Researcher: What sort of surface does this nanobody cover on its target, an acyl carrier protein from Planctomycetota?

Target: MEATRVSDENLEEGVIAIVSDQLNVPVEEITKESSFIDDLKADSLDLVELVMEFEDRFEVTIPDEDYEKIKTVGDAISYIKEKSGNA

Starting nanobody: QGQLVESGGGLVQPGGSLRLSCADAGSTFSNYPFAWYRQAPGKERELVARIRTSGGTKYADFVKGRFTISRDNAKSTLYLQMNSLKPEDTAMYYCARFGVEDGSLAAYWGQGTRVTVSA

Structure prediction before any mutation:
């Protein structure tokens, strides 16, 4: 069960799909370099809800000291990959 | 912002119940997701429960249906109903409001309320 949720392909697709749905941005316009605030134009409510959706979907917890590490889509993918692998 | 005030903590016997409250004096309570975290002595702060602006909730695995997070937007108050308390629930409990600072997600914390579960 947990291995299915943490596969690299499913993880990246899942993060991009969540971002696309929550921010109303087509998936083809989202790259790993996309900044949530600057490029995808998320406001503070968008970003907080986005993080909570990541936690729900991938069953991870993102502690407050790690929030500053998550500014781009690529940052989110890397963070969730590390945490959802149950290292 | 130092406007989050937790209350409702105290000493309780195993199996007992407590209801924690977190009052947010800010005028935009309904616009923010909130959470409860806890920290036992010598341990890292850990998530207990989160609630979205839409009312959707998430709970840590150790909660096992014993706790319920809720919000009352009219009173600008976040709640945590804690039932079937165990000694391992002994900790300082914090509410958190989430926002953005300097381009990244930030949590704004209250000062906490102490919960002690012992015979």
């Amino acid at each position: 069960m947990e291995a299915t949720r943490v596969s690299d392909e499913n993880l990246e697709e899942g993060v991009i799909a969540i971002v696309s749905d929550q921010l109303n941005v087509p998936v083809e316009e989202i790259t790993k370099e996309s900044s949530f605030i600057d490029d995808l134009k998320a406001d503070s409510l968008d970003l907080v809800e986005l993080v909570m959706e990541f936690e729900d979907r991938f069953e991870v917890t993102i502690p407050d000291e790690d929030y500053e590490k998550i500014k781009t889509v690529g940052d989110a993918i890397s963070y969730i990959k590390e945490k959802s692998g149950n290292a | 912002q130092g406007q989050l005030v937790e209350s409702g903590g105290g000493l309780v016997q195993p199996g007992g119940s407590l209801r924690l409250s977190c009052a947010d004096a800010g005028s935009t309570f309904s616009n923010y997701p909130f959470a409860w975290y806890r920290q036992a002595p010598g341990k890292e702060r850990e998530l207990v429960a989160r609630i979205r602006t839409s009312g959707g909730t998430k709970y840590a695995d150790f909660v096992k249906g014993r706790f319920t997070i809720s919000r009352d937007n009219a009173k600008s108050t976040l709640y945590l109903q804690m039932n079937s308390l165990k000694p391992e629930d002994t900790a300082m409990y914090y509410c958190a409001r989430f926002g953005v600072e300097d381009g990244s997600l930030a949590a704004y914390w209250g000062q906490g309320t102490r919960v002690t579960v012992s015979a």

Modeller: A mostly helical one. The target's L45, L47, V48, V51, M52 and Y67 form a hydrophobic patch bordered by acidic residues, including E49, E55 and D64. All three CDR loops and part of the binder's framework meet it. Every structure and outcome here is computed, with nothing measured in a laboratory. Numbering runs sequentially along each chain.

Researcher: The binder's S104, in CDR3, rests against target E68 and K71. What does S104A do?

Modeller: It is predicted to strengthen binding, and this variant becomes the baseline, the design that further mutations are made on and compared with. Alanine keeps both contacts, suggesting that the hydroxyl adds little and may be costly to strip of water.

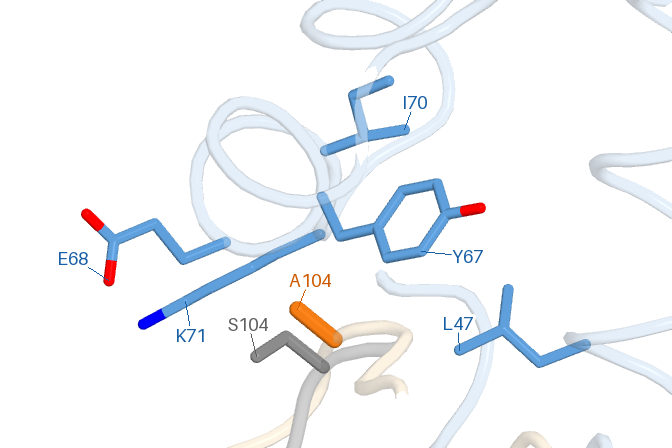
S104A near target E68 and K71, with the old side chain gray, the new one orange and target residues blue. The close-ups each come from a single predicted structure, whose polar contacts are dashed; only those that persist from model to model count as bonds in the text.

Researcher: And A104M, at that same spot beside target E68 and K71?

Modeller: Computed binding goes down sharply, and no reliable bound arrangement emerges. With alanine ahead of both serine and methionine, the site seems to suit something small and nonpolar.

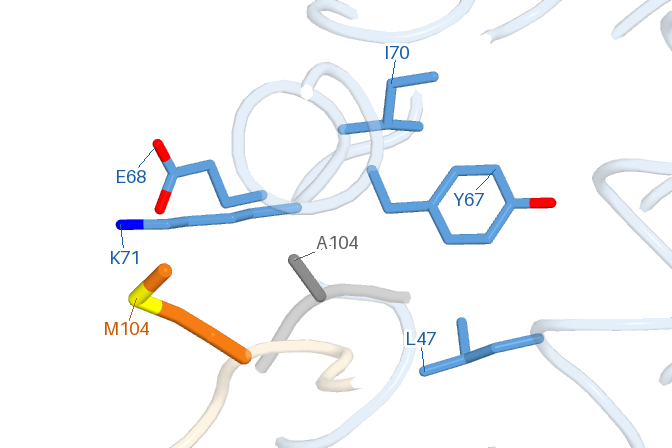
A104M with target Y67, E68 and K71.

Researcher: V100 in CDR3 touches the target's I37, S44 and L47. How does V100I fare?

Modeller: It is predicted to be deleterious, so valine stays. The new contacts are uncertain, but one extra carbon may be enough to disturb a close fit.

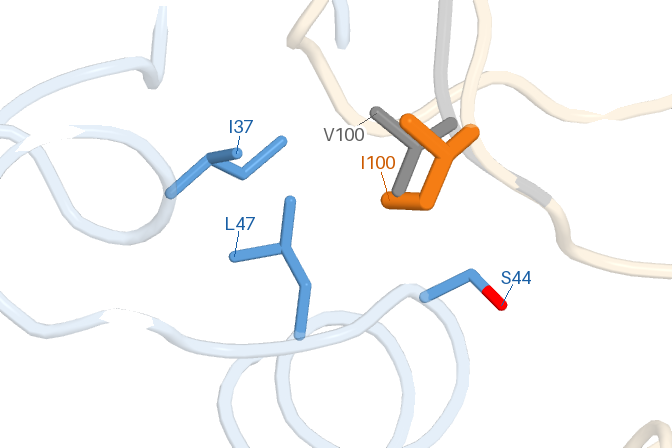
V100I beside target I37, S44 and L47.

Researcher: What if V100Y replaces the valine against those same residues?

Modeller: That is predicted to weaken binding greatly. The complex cannot be modelled with confidence, though an aromatic ring is plausibly too bulky here.

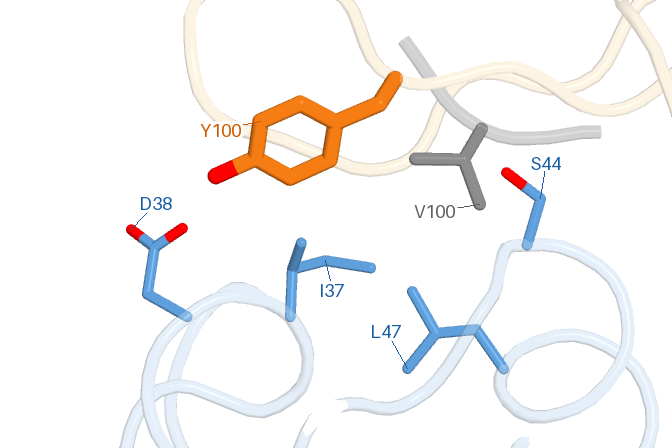
V100Y with target I37, D38, S44 and L47.

Researcher: K58 in CDR2 forms a salt bridge with target D56. What about K58R?

Modeller: Computed binding goes down, and the baseline stands. The charge is unchanged, so arginine's larger, flatter tip may be responsible, but there is no dependable structure to show how.

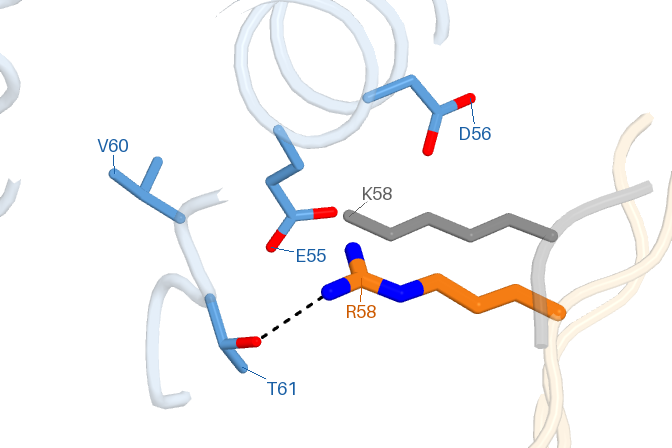
K58R near target E55, D56 and V60.

Researcher: R50, also in CDR2, pairs with target E55 and D56, lies against target M52 and hydrogen-bonds to its backbone. What happens with R50K?

Modeller: The mutation is predicted to weaken binding and is dropped. Lysine's placement is unclear. It keeps the charge, but probably cannot engage several partners at once as arginine's guanidinium group does.

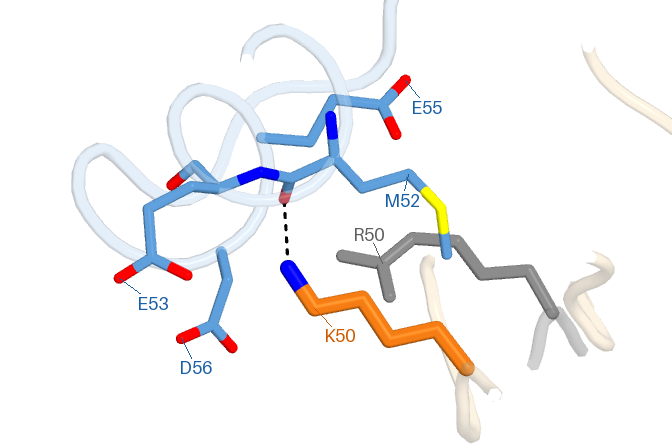
R50K with target M52, E55 and D56.

Researcher: Take P33V and V100I together. P33 in CDR1 sits on target V48 and M52, while V100 meets target I37, S44 and L47.

Modeller: The pair is predicted to be deleterious, with no trustworthy picture of its contacts. V100I is already unfavorable alone, so the effect of P33V remains unknown.

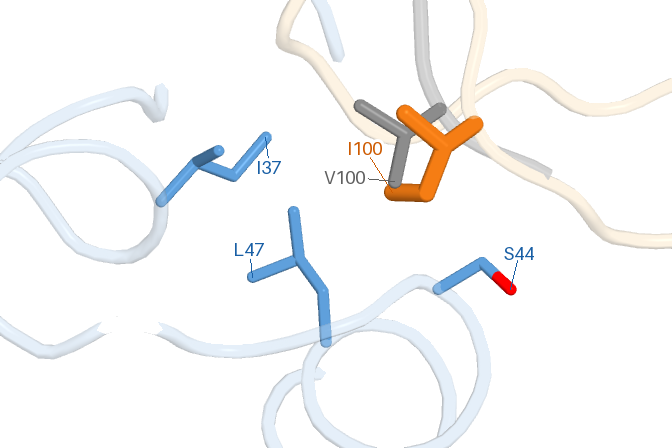
The pair's V100I mutation, with target I37, S44 and L47.

Researcher: In CDR3, G99 grazes target V48, and L105 lies against target V48, V51 and Y67. What comes of G99R with L105K?

Modeller: Computed binding goes down, so neither is kept. The geometry is unresolved, but both put a charge next to hydrophobic surface, where shedding water would be costly. Either or both could be responsible.

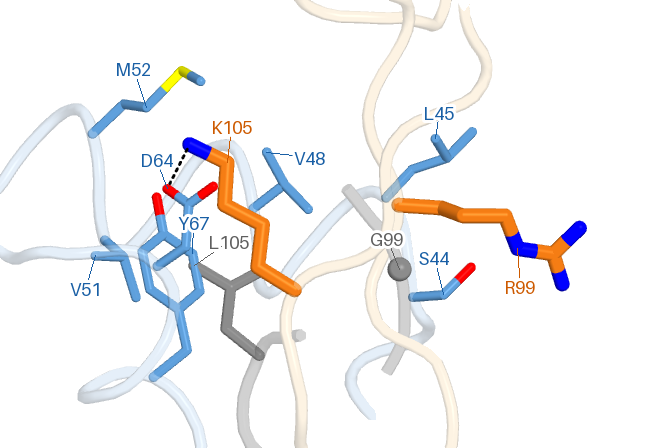
G99R and L105K with target V48, V51 and Y67.

Researcher: The neighboring A106 only brushes target Y67. What is the effect of A106V?

Modeller: It is predicted to weaken binding. That faint contact does not explain the loss, and the variant gives no firm structure to interpret.

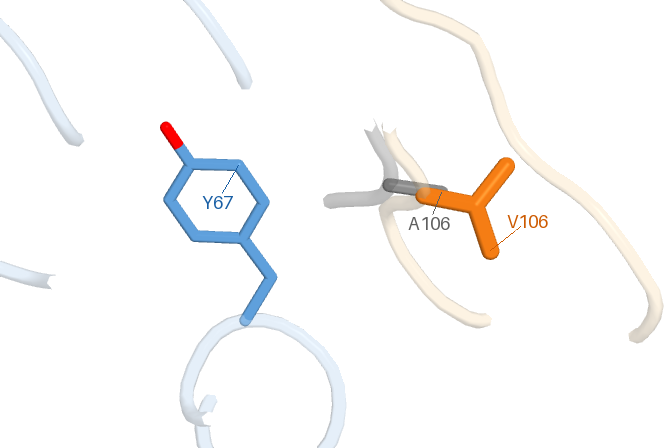
A106V beside target Y67.

Researcher: Back at the binder's P33, over target V48 and M52, what does P33W do?

Modeller: It is predicted to be strongly deleterious. No convincing complex results. Tryptophan may crowd the target helix, and it also removes proline's restraint on the CDR1 backbone.

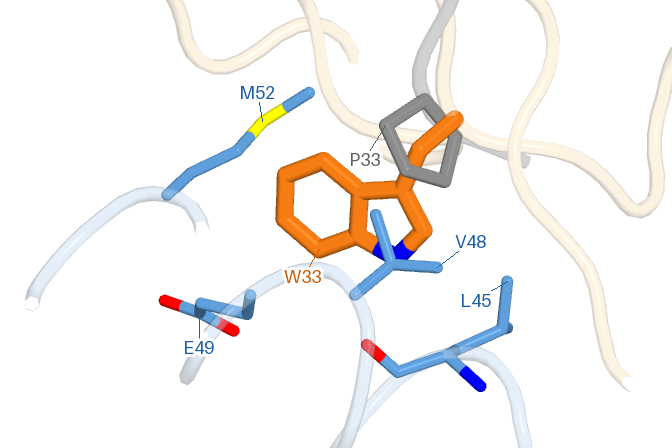
P33W with target L45, V48, E49 and M52.

Researcher: And P33R, replacing the same proline on target V48 and M52?

Modeller: Computed binding goes down steeply, again without a credible pose, so proline stays. Although the target has acids nearby, this spot appears to favor a compact, nonpolar residue.

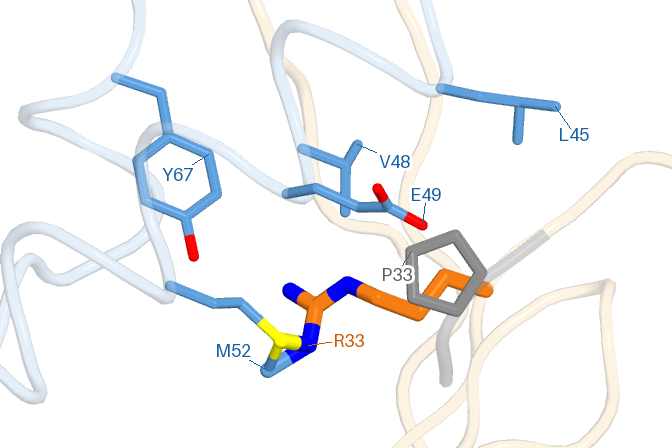
P33R near target V48, E49 and M52.

Researcher: What about F98T with L105F? In CDR3, F98 contacts target V48, M52 and Y67, and L105 contacts target V48, V51 and Y67.

Modeller: Together they are predicted to weaken binding severely. The new side chains cannot be placed reliably. Losing one ring and adding another elsewhere probably spoils the shape of the hydrophobic core, though the two effects cannot be separated.

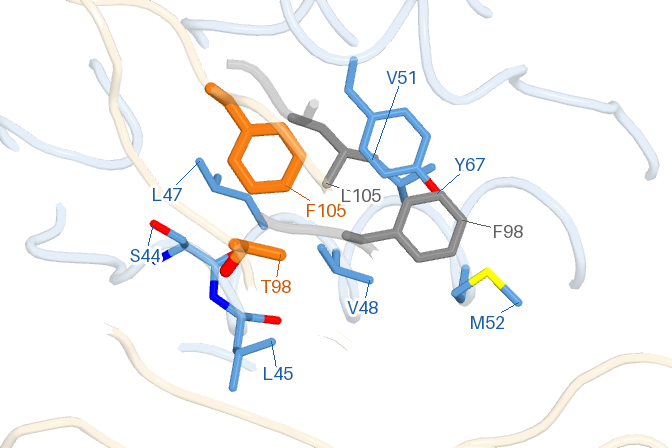
F98T and L105F with target V48, V51, M52 and Y67.

Researcher: N31 in CDR1 makes only glancing contact with target L45. How does N31D compare?

Modeller: It is predicted to be neutral, leaving the baseline as it is. Aspartate skims target L45 just as lightly, so its charge probably stays in water.

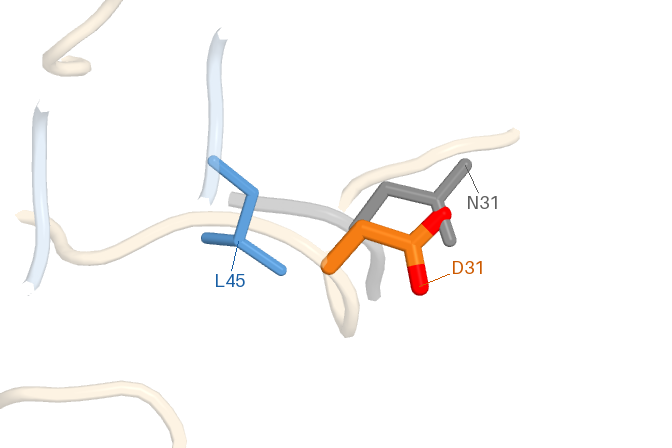
N31D beside target L45.

Researcher: And N31F, for that same asparagine at the edge of target L45?

Modeller: Computed binding stays about level, and asparagine is retained. The ring hardly reaches target L45 either. Tolerance of such different side chains suggests a peripheral position.

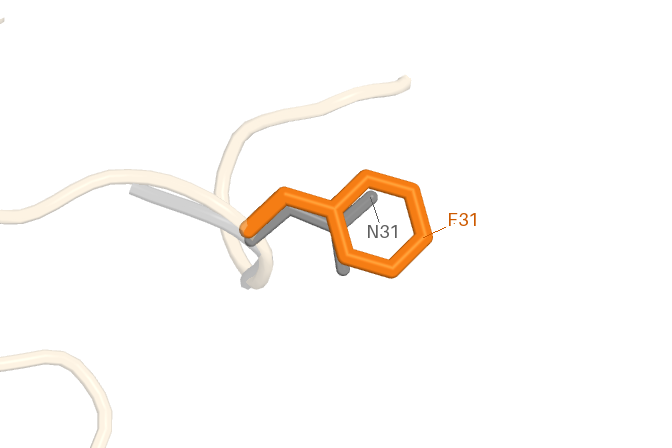
N31F, with the old binder laid onto the new pose and no target residue close enough to draw.

Researcher: Returning to the binder's V100, against target I37, S44 and L47, what does V100D do?

Modeller: It is predicted to be highly deleterious, and its contacts cannot be trusted. Aspartate is close to valine in size, so the likely problem is a charge pressed against two hydrophobic side chains. Valine stays.

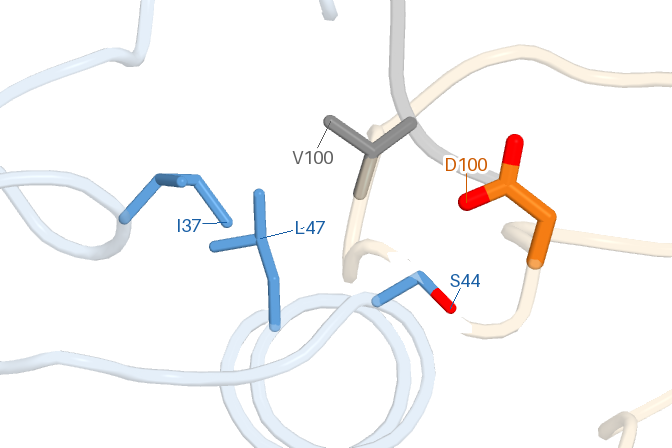
V100D, with the variant laid onto the earlier design's pose beside target I37, S44 and L47.

Researcher: In CDR3, D102 has a salt bridge and a backbone hydrogen bond with target K71, and A107 touches target Y67. What do D102G and A107L do together?

Modeller: They are predicted to be beneficial, and both enter the baseline. G102 gives up the salt bridge but keeps the backbone bond, while L107 reaches target D64 as well as Y67. The binder's R52 also gains a hydrogen bond to the backbone of target E49. Leucine may cover more surface and glycine may relax the loop, but neither can be credited alone.

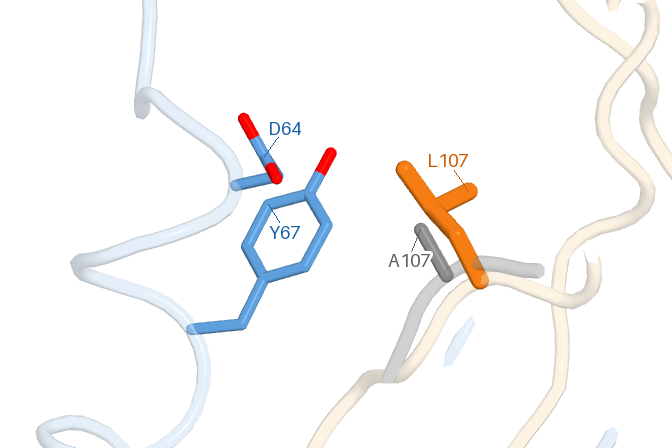
The pair's A107L mutation, with target D64 and Y67.

Researcher: F34 in CDR1 has no consistent contact with the target, and V100 now rests on target S44 and L47. How does F34Y with V100I fare?

Modeller: Computed binding goes down, so neither is carried forward. Y34 likewise makes no lasting contact, while I100 touches target I37, D43, S44 and L47. Elsewhere, target D56 loses its salt bridge to the binder's R50 and gains one to K58, and the binder's R52 and K58 lose hydrogen bonds to the backbones of target E49 and V60. The larger isoleucine may nudge the binder out of position despite touching more residues. That fits its result alone, though F34Y could contribute.

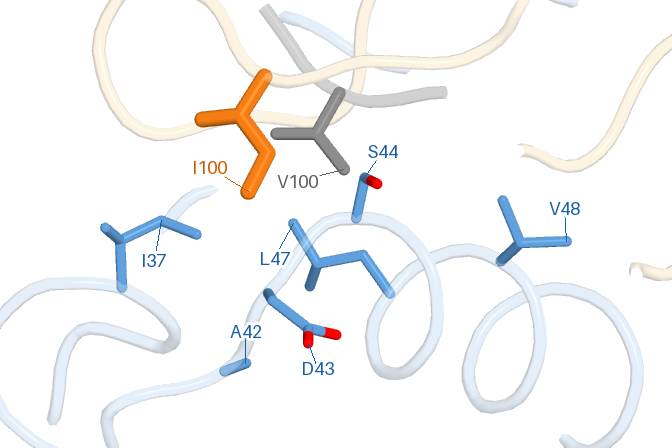
The pair's V100I mutation, with target I37, D43, S44 and L47.

Researcher: R52 in CDR2 forms salt bridges with target E49, E53 and D56, hydrogen-bonds to the backbone of target E49 and lies on target M52. What about R52V?

Modeller: It is predicted to strengthen binding and joins the baseline. Valine gives up those contacts and settles on target L45, as do the binder's P33 and T53. The binder's R50 gains a hydrogen bond to target Y67 but loses its salt bridge to target D56, P33 leaves target M52, and T53 loses a hydrogen bond to target E49. Closer hydrophobic packing around target L45 may outweigh salt bridges, which often contribute little when exposed to water.

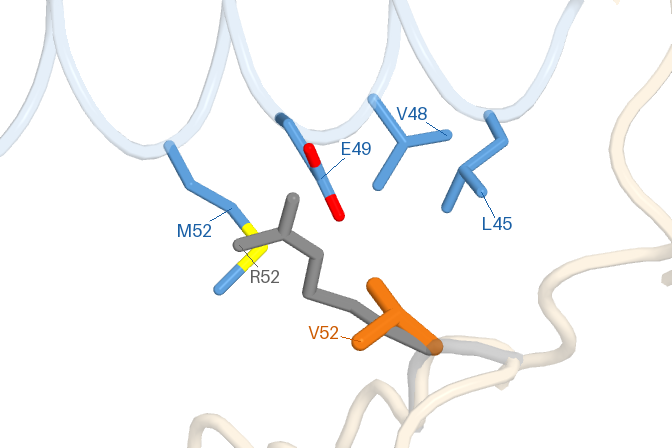
R52V, with the old binder laid onto the new pose near target L45, V48, E49 and M52.

Researcher: The binder's K58 now pairs with both E55 and D56 on the target. What does K58D do?

Modeller: Computed binding goes up, and the mutation is kept. D58 touches target M52, but it forfeits both salt bridges and sits near the like charge of target E55. The binder's R50 also loses its hydrogen bond to target Y67. These contacts do not readily explain the gain. Since arginine does worse than lysine here and aspartate better, a shorter side chain may matter more than charge.

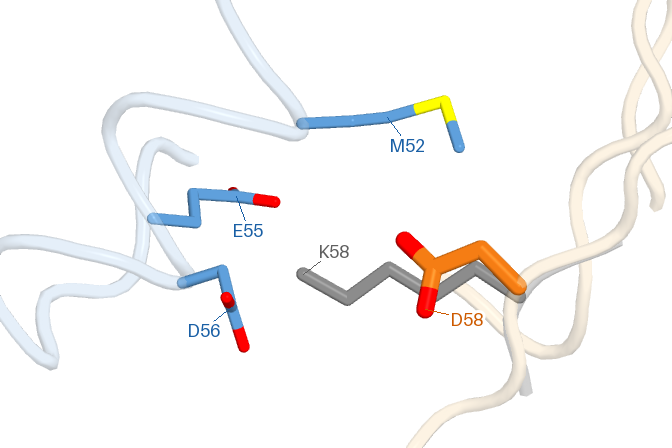
K58D with target M52, E55 and D56.

Researcher: Which design comes out best overall?

Modeller: That last variant, which carries R52V, K58D, D102G, S104A and A107L. It is predicted to bind far better than the starting nanobody, and its interface is modelled with confidence.

Final nanobody: QGQLVESGGGLVQPGGSLRLSCADAGSTFSNYPFAWYRQAPGKERELVARIVTSGGTDYADFVKGRFTISRDNAKSTLYLQMNSLKPEDTAMYYCARFGVEGGALALYWGQGTRVTVSA

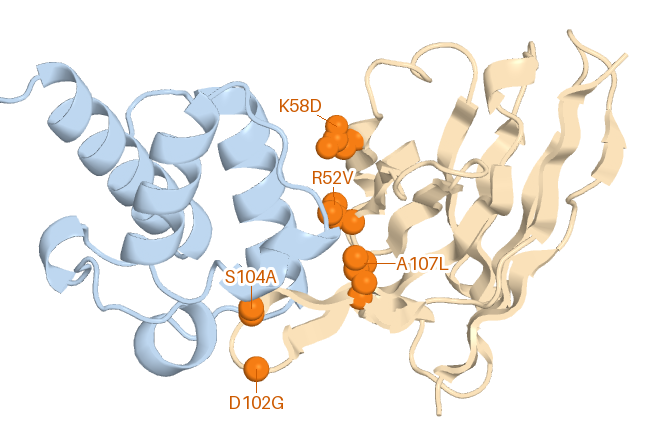
The whole final complex, with the target pale blue, the binder pale orange and the side chains that differ from the start as orange spheres.

Researcher: So what does this target want from a binder?

Modeller: The predictions favor a closely fitted hydrophobic center. The binder's aromatic F98 and aliphatic L105 cover target V48 and Y67, while compact P33, V52 and T53 gather on target L45. Valine suits position 100, against target I37 and S44, and alanine suits 104, beside target E68. Leucine at 107, on target D64 and Y67, is favored in combination with glycine at 102, whose backbone bonds to target K71.

Around the rim, the binder's R50 and framework R45 pair with target E55 and D64, and arginine is preferred to lysine at 50. Yet an acidic border does not call for positive charge everywhere, since shorter side chains without it are favored at 52 and 58. Position 31 appears tolerant. The predictions argue against added bulk at 33, 100, 104 and 106, against charges facing the hydrophobic patch, and against judging a mutation only by how many contacts it makes.